# A nanobody against an SMI1/KNR4 family protein

The target is an SMI1/KNR4 family protein from Gammaproteobacteria.

Target sequence: MEFELSEITQADIDFLHNMSLEEVISWPIDFETNRQTFSETSDVLDMWLGGKKWRETEHHFIQFGQDGCGSLFCLWYYPELKGEPPVVFLGSEGERALVSNSAHDFVMQITSGKVFYDGSWLDPHDEDKDELNWDLLSKKAKSYLGSLCDNPSELTKSAQAKHPDISSWIESNVE

Starting nanobody, numbered sequentially rather than by an antibody scheme: EVQLVESGGGVVQPGGSLRLSCVASRITVSRTIIAWYRQTPGNQRDWLATIFINGKQKYADSVKGRFTVSRDNAKNTVYLQMNSLRPEDTALYYCRDLKGQYWGQGTLVTVSS

Folding the sequences together gives this model.
């Protein structure tokens, strides 16, 4: 089954892809895009989703990125969803958590100068700050978004308040 | 370049045991997610077991209780201990590095009387 992204979500992923190719969101942000179909990613997703049972549900996931530890960022399409799909994090320690209300919110977060680590948006460590090209990152972010995000954590809290808890859904319905 | 080399496959009788090894080079197994998969001809690869960076393990229902994944950081190796083997476990077994999307070449396990 092929999924067609909305125009705004496609634009957001294209923007992230260009930023990734230009190495603007490389270390210490440590995010890179990938553009894989459902058939290319389903066997990877089994690892976080408890096996193959999720494939028989009406829930769908589209992996669009990863961090340097192998954590995945996916769009989550669930049956009751209205509007754009939220972004979920499938972590390198087996975490499963909501991150963003949409790909657009995720763009705001990933370009804020903070990094997503262990479920939270944090400042880069002091020894890594010199590797962040903040001038270029913030310039490209302002050009695309019109402004900069000051508090990416509030966007994560907003997503967690709005959408079902993915970890609870997995535990109750698929493992 | 990153390399993953599986070994330990062979022919065993039903009810037998095998231990597969996945030796890594150019990556550190404690800093990436390593998973085991298997494949039969004409089918997609099936996920079996994962060892996460913090050592947490997860298993597919089909192998839970029979297979155990483990890691030896000093040898940069991940193992799959397979017990109570069944003819249905006959397959080519692969390890996979999820960060870099690298696969090994596979090791063949045949369970037959």
């Amino acid at each position: 089954m092929e999924f067609e992204l909305s125009e705004i979500t496609q634009a957001d992923i294209d923007f992230l892809h260009n930023m990734s190719l230009e190495e603007v969101i490389s270390w210490p942000i440590d995010f890179e895009t990938n553009r894989q179909t459902f058939s290319e990613t389903s066997d990877v997703l089994d690892m976080w989703l408890g096996g193959k049972k999720w494939r028989e549900t009406e829930h769908h996931f589209i992996q669009f990125g990863q961090d340097g530890c192998g954590s995945l960022f996916c769009l989550w399409y669930y049956p009751e969803l209205k509007g754009e799909p939220p972004v979920v994090f499938l972590g390198s320690e087996g975490e499963r958590a909501l991150v963003s209300n949409s790909a657009h919110d995720f763009v705001m977060q990933i370009t804020s100068g903070k990094v997503f680590y262990d479920g939270s948006w944090l400042d880069p460590h002091d020894e890594d700050k010199d590797e962040l090209n903040w001038d270029l990152l913030s310039k490209k972010a302002k050009s695309y978004l019109g402004s900069l995000c000051d508090n990416p954590s509030e966007l994560t809290k907003s997503a967690q308040a709005k959408h079902p808890d993915i970890s609870s859904w997995i535990e109750s319905n698929v493992e | 370049e990153v390399q993953l080399v599986e070994s330990g496959g062979g022919v065993v009788q039903p009810g037998g045991s095998l231990r597969l090894s996945c030796v890594a080079s150019r990556i550190t197994v404690s800093r990436t997610i390593i998973a085991w998969y298997r494949q039969t001809p004409g089918n997609q690869r099936d996920w079996l077991a994962t060892i996460f960076i913090n050592g947490k393990q997860k298993y597919a229902d089909s192998v839970k209780g029979r297979f155990t994944v483990s890691r030896d950081n000093a040898k940069n190796t991940v193992y799959l201990q397979m017990n109570s083997l069944r003819p249905e476990d006959t397959a080519l077994y692969y390890c996979r590095d999820l960060k870099g999307q690298y696969w090994g070449q596979g090791t063949l396990v045949t369970v037959s009387s």

Every structure and binding effect described here is a computed prediction, not a measurement.

## Variant 1: T to L at position 50

In the starting design, which is the first parent, T50 of the binder's CDR2 rests against target M47. Changing it to leucine is predicted to impair binding severely. No reliable binding geometry emerges, possibly because the space beside M47 is too tight for the larger side chain.

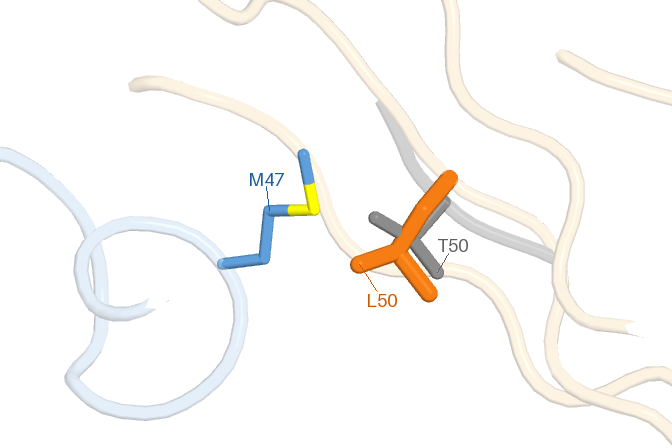
T to L at position 50 beside target M47, with the old side chain in gray, the new one in orange and the target in blue. In every panel, a dashed line is a polar contact in that particular model; the text goes by what most predictions agree on, which may be fewer bonds.

## Variant 2: L to V at position 98

L98 in CDR3 touches the target's helical residues V44 and M47. With valine here, the variant outperforms the parent in silico and takes its place.

V98 keeps the M47 contact. Binder Y37 now also reaches M47 and binder K99 reaches target G70, while T50 eases away from M47. The shorter hydrophobic side chain may let its neighbors settle more favorably against the target.

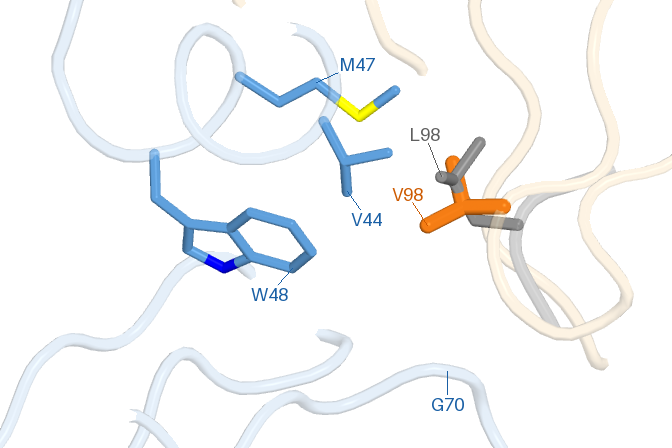
L to V at position 98, with target V44, M47, W48 and G70.

## Variant 3: F to P at position 52, I to T at position 53, K to Y at position 99

Binder F52 lies against target W48, S92, E93 and G94. Its neighbor I53 touches target C69 and S92, sharing a backbone hydrogen bond with the latter, and K99 meets target G68 and G70. The triple variant is expected to be a much weaker binder.

It cannot be placed on the target with confidence. Losing the aromatic ring at position 52 is a plausible cause, but the three changes are not separated.

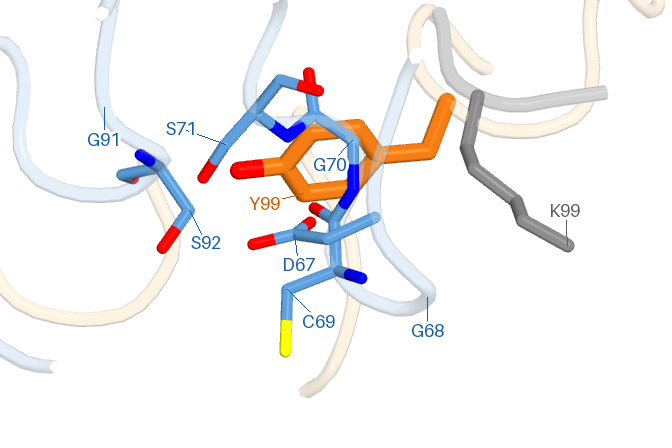
K to Y at position 99, laid onto the parent's pose, with target D67 through S71, G91 and S92.

## Variant 4: I to R at position 53, K to P at position 58, R to I at position 96

In the parent, I53 contacts target C69 and S92, and K58 forms a salt bridge with target E175 while lying near the like charge of target R96. The binder's own R96 pairs with target D43. Together, the changes are predicted to impair binding greatly.

R53 keeps the isoleucine's contacts, adding a hydrogen bond to target S92 and a salt bridge to E93. However, P58 and I96 only graze the target, binder I33 loses target W48 and G70, and binder D46 parts from target K52. Three lost salt bridges may outweigh the one gained.

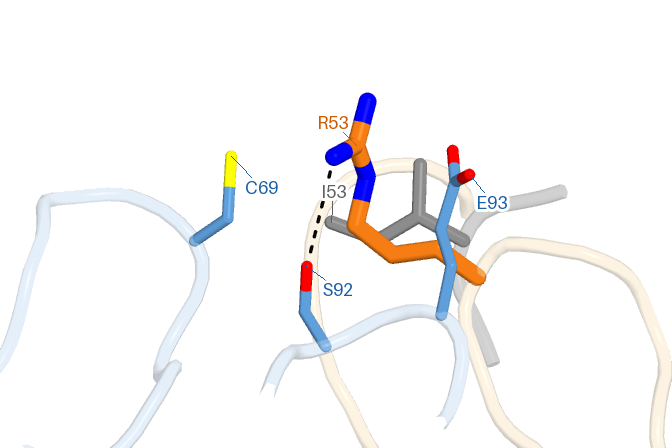
I to R at position 53, with target C69, S92 and E93.

## Variant 5: I to R at position 53

Here the only change is arginine in place of I53, the binder residue beside target C69 and S92. The variant underperforms the parent in silico by a wide margin. No dependable complex is obtained, so contacts cannot explain why this parent tolerates the change so poorly.

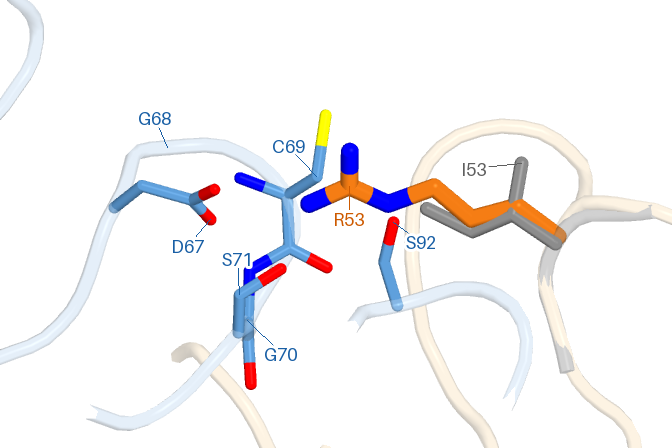
I to R at position 53, laid onto the parent's pose, with target D67 through S71 and S92.

## Variant 6: T to M at position 50

In this parent, binder T50 only brushes target M47. A methionine at this position is expected to make a far weaker binder.

M50 does make closer contact with M47, but binder I33 loses its contact with target G70. As with leucine, extra bulk may disturb the fit of the surrounding surface, at a cost that one added contact does not repay.

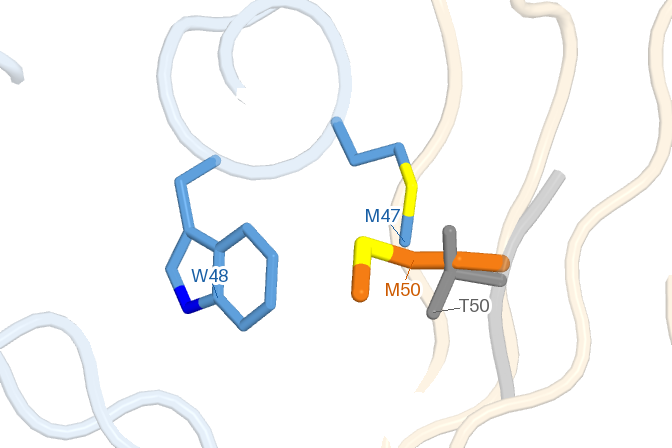
T to M at position 50, with target M47 and W48.

## Variant 7: R to L at position 31, I to V at position 33, K to N at position 58

In CDR1, R31 grazes target C69, and I33 touches target W48, G70 and S92. K58 in CDR2 sits near both E175 and R96 of the target. The combination is predicted to improve binding, and all three changes pass into the new parent.

L31 remains peripheral, and V33 retains W48 and S92. N58 and the unchanged T50 both gain hydrogen bonds to the backbone of target M47. Trading the lysine's mix of attraction and repulsion for neutral hydrogen bonds may help, although no single change can take the credit.

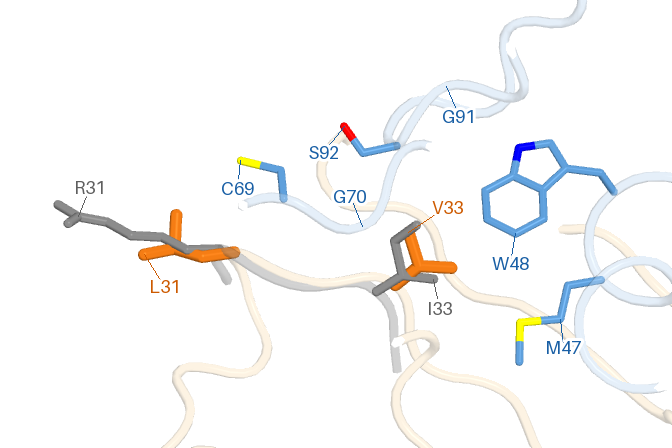
I to V at position 33 and R to L at position 31, with target M47, W48, C69, G70, G91 and S92.

## Variant 8: N to E at position 58

Glutamate replaces binder N58, which hydrogen-bonds to the backbone of target M47. This variant underperforms badly in silico and has no well-defined placement. A carboxylate cannot donate a hydrogen bond as an amide can, and it may also be repelled by target E175.

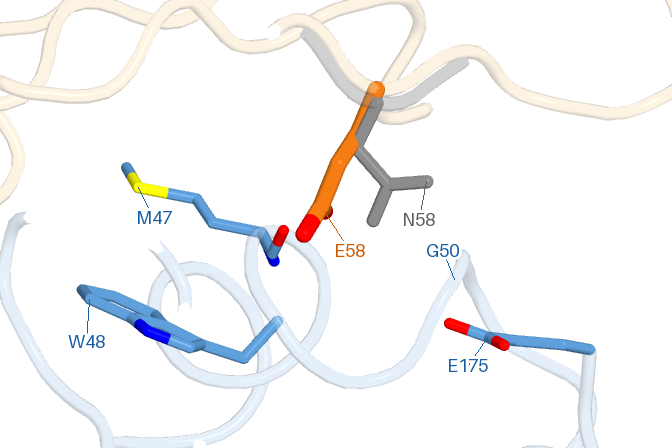
N to E at position 58, laid onto the parent's pose, with target M47, W48, G50 and E175.

## Variant 9: N to D at position 58

Aspartate has nearly the shape of the binder asparagine that bonds to the target's M47 backbone. The change is predicted to impair binding sharply, and the complex is again uncertain. Since size hardly differs, the likely cause is the negative charge or the missing donor.

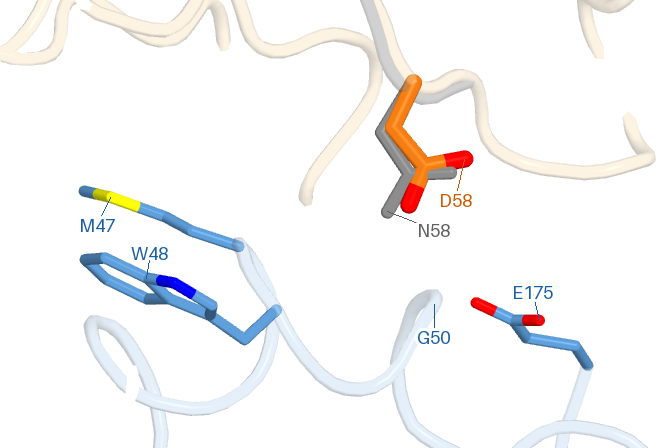
N to D at position 58, laid onto the parent's pose, with target M47, W48, G50 and E175.

## Variant 10: T to G at position 32, F to M at position 52, I to V at position 53

Binder T32 skims target C69, F52 covers target W48 and S92 through G94, and I53 touches target C69, S92 and E93. With all three replaced, the nanobody is expected to be a much weaker binder.

No trustworthy arrangement is found. Glycine may loosen CDR1 while the other changes remove packing surface from CDR2, but their shares are unknown.

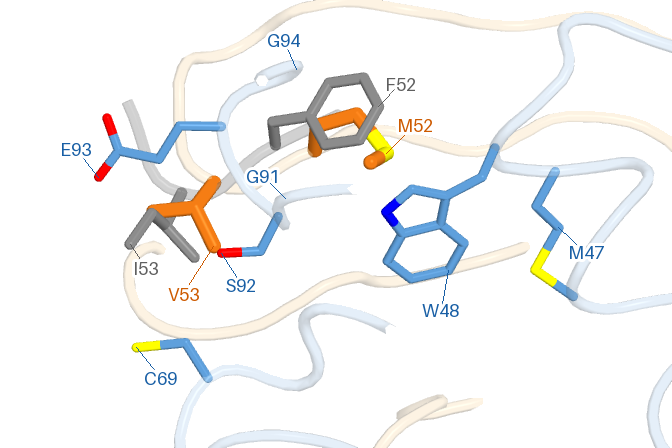
F to M at position 52 and I to V at position 53, with target M47, W48, C69 and G91 through G94.

## Variant 11: T to I at position 50, N to T at position 54, R to W at position 96

Binder T50 touches target M47 and hydrogen-bonds to its backbone. Binder N54 rests on target E93, and binder R96 lightly contacts target D43, V44 and M47. In silico, the variant greatly underperforms the parent.

Its position on the target is unresolved. Isoleucine lacks the threonine hydroxyl, and tryptophan may crowd the target helix, so either could contribute.

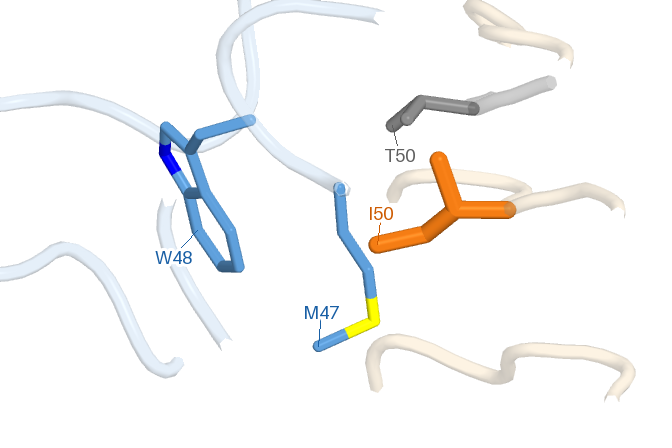
T to I at position 50, with target M47 and W48.

## Variant 12: F to Y at position 52

This change adds one hydroxyl to the binder ring that lies against target W48, S92, E93 and G94. It is predicted to impair binding severely, leaving no convincing complex. The site may lack room for the hydroxyl, or a partner to compensate for taking it out of water.

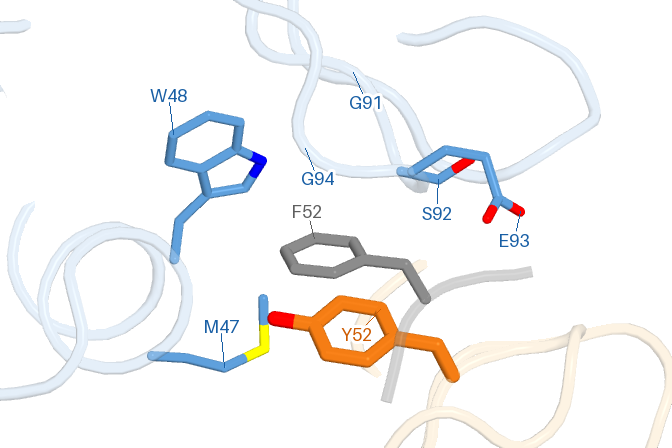
F to Y at position 52, with target M47, W48 and G91 through G94.

## Variant 13: F to K at position 52

Lysine replaces the same ring next to target W48 and S92 through G94. The result is expected to be a far weaker binder, and it finds no reliable placement. A flexible, charged chain probably cannot reproduce a flat nonpolar face, even with the acidic target E93 nearby.

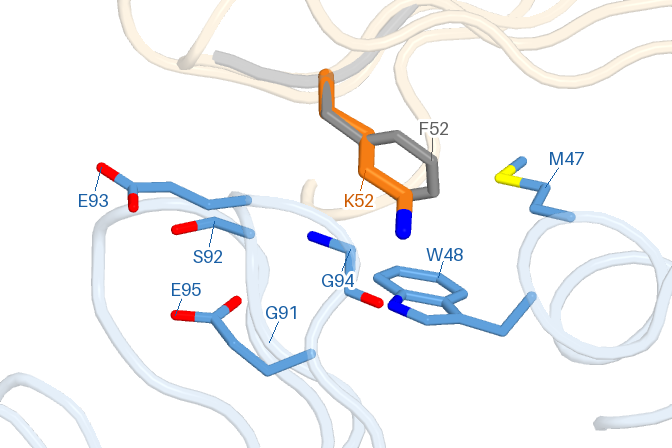
F to K at position 52, laid onto the parent's pose, with target M47, W48 and G91 through E95.

## Variant 14: I to P at position 53, N to Q at position 54, R to S at position 96

Binder I53 touches target C69, S92 and E93 and bonds to the S92 backbone. N54 contacts target E93, while binder R96 brushes the helix around target D43. The variant underperforms the parent heavily in silico.

P53 still touches S92 and E93, but proline has no backbone NH, and the hydrogen bond disappears. Q54 stays on E93, and S96 makes no lasting contact. Binder Y37 loses its hydrogen bond to target D43, binder D46 loses its salt bridge to target K52, and binder K56 approaches the like charge of target R96. These scattered costs apparently exceed the value of new contacts from binder N58 to target W48 and G50.

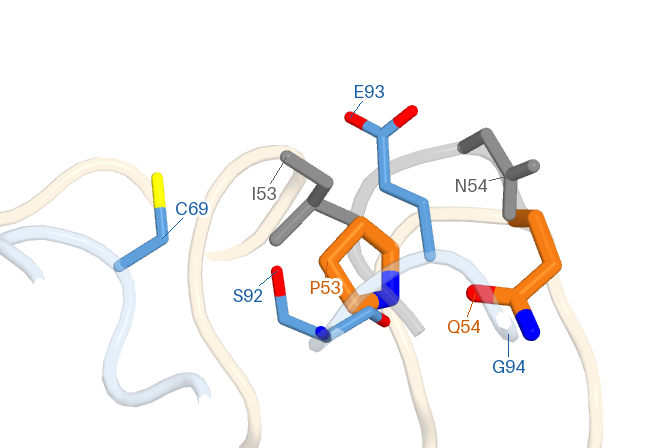
I to P at position 53 and N to Q at position 54, with target C69, S92, E93 and G94.

## Variant 15: F to N at position 52

A small polar amide takes the place of the binder ring that spans target W48 and S92 through G94. The change is predicted to impair binding greatly. No credible bound geometry results, which again suggests that the site needs a broad nonpolar surface.

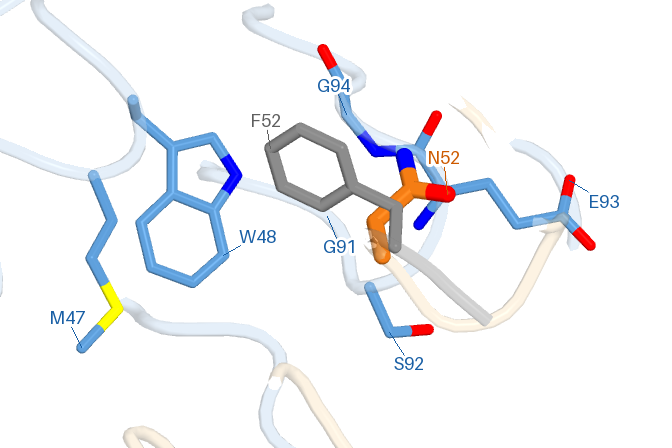
F to N at position 52, laid onto the parent's pose, with target M47, W48 and G91 through G94.

## Variant 16: I to R at position 53

In the current parent, I53 contacts target C69, S92 and E93 and holds the backbone hydrogen bond to S92. The arginine variant is expected to be a stronger binder and becomes the parent.

R53 preserves that bond and the packing against C69 and S92. It adds a second hydrogen bond to S92 and a salt bridge with E93, while binder N54 gains a hydrogen bond to the E93 backbone. Arginine seems to suit this acidic loop because its stem can pack while its tip supplies charge and hydrogen bond donors.

The same change is strongly unfavorable in variant 5. The two parents differ only at positions 31, 33 and 58, so its predicted benefit depends on one or more of those residues, by a route the contacts do not reveal.

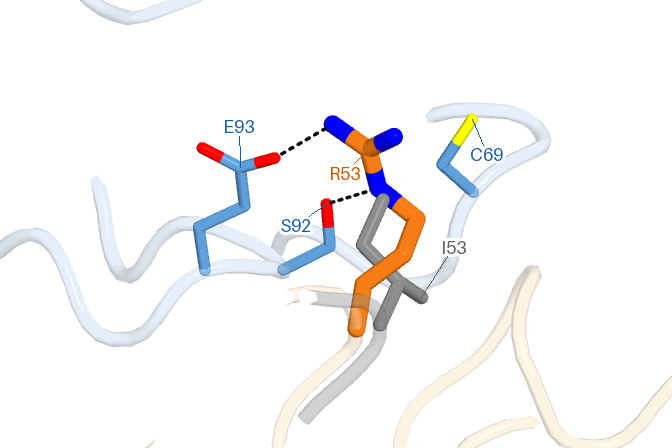
I to R at position 53, with target C69, S92 and E93.

## Variant 17: R to W at position 53

Tryptophan replaces binder R53, which touches target C69, hydrogen-bonds to S92 and pairs with E93. In silico, this variant underperforms by a large margin, and its binding mode is undetermined. The rigid, neutral ring cannot keep the salt bridge and may fit poorly between the target's loops.

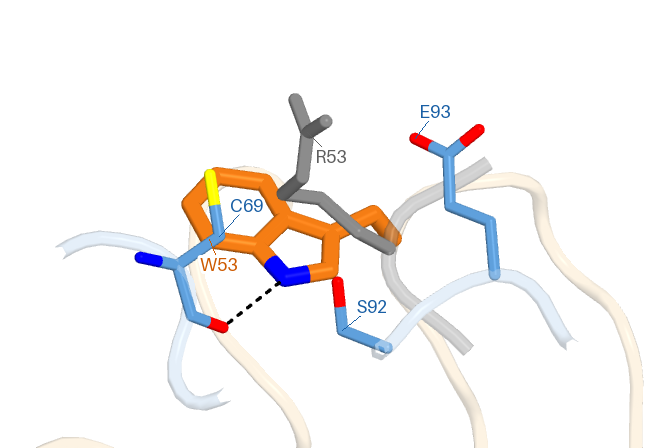
R to W at position 53, with target C69, S92 and E93.

## Variant 18: K to E at position 99

K99 in CDR3 forms a salt bridge with target E32 and rests against target G70. Reversing its charge is predicted to impair binding severely.

E99 touches target C69 and G70, but the salt bridge is gone. Binder T50 also loses its packing against target M47, as does binder V98 against target V44. An acidic side chain probably suits the neighborhood of E32 poorly, with effects that spread to the helix contacts.

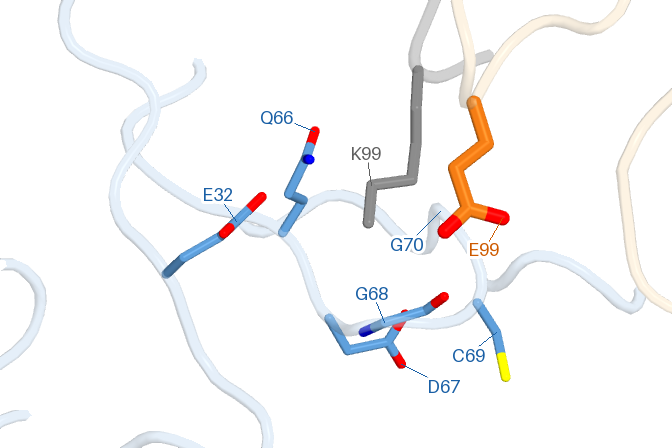
K to E at position 99, with target E32 and Q66 through G70.

## The final design

Variant 16 is the best design overall. It far outperforms the starting nanobody in silico, and its interface is predicted with confidence. It carries R to L at position 31, I to V at position 33, I to R at position 53, K to N at position 58 and L to V at position 98.

Final sequence: EVQLVESGGGVVQPGGSLRLSCVASRITVSLTVIAWYRQTPGNQRDWLATIFRNGKQNYADSVKGRFTVSRDNAKNTVYLQMNSLRPEDTALYYCRDVKGQYWGQGTLVTVSS

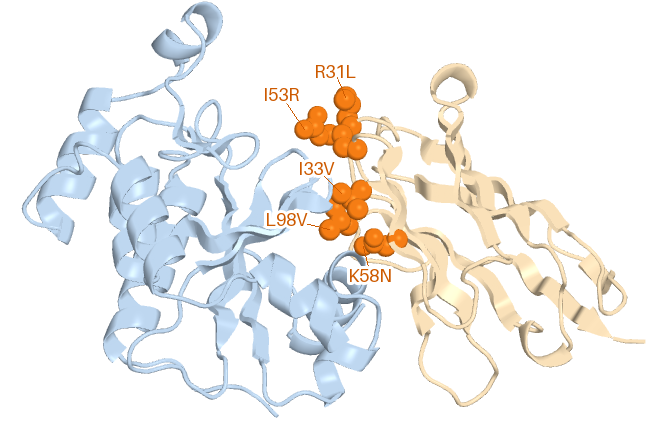
The final complex, with the target in pale blue, the binder in pale orange and the side chains that differ from the start as orange spheres.

## What this target wants from a binder

The predictions favor a close fit around target M47 and W48. Binder V33, A35, T50 and V98 supply compact side chains there, flanked by the framework aromatics Y37 and W47. Position 50 does best as threonine, which can bond to the M47 backbone, and valine is preferred to leucine at position 98. Neutral asparagine is favored over either acid at position 58.

Along target S92 through G94, the predictions favor phenylalanine at binder position 52 and a backbone hydrogen bond from position 53. Arginine is the best residue tried at 53, but only in the design that also carries L31, V33 and N58. Around this core, charges are complementary: binder R53, R96 and K99 meet target E93, D43 and E32, respectively, and binder D61 meets target K53.

The changes to avoid, as modelled, are larger hydrophobic residues at position 50, replacement of F52 even by tyrosine, tryptophan at position 53, and negative charge at position 58 or 99. Proline at 53 and replacements of binder R96 are also suspect, although they appear only alongside other changes.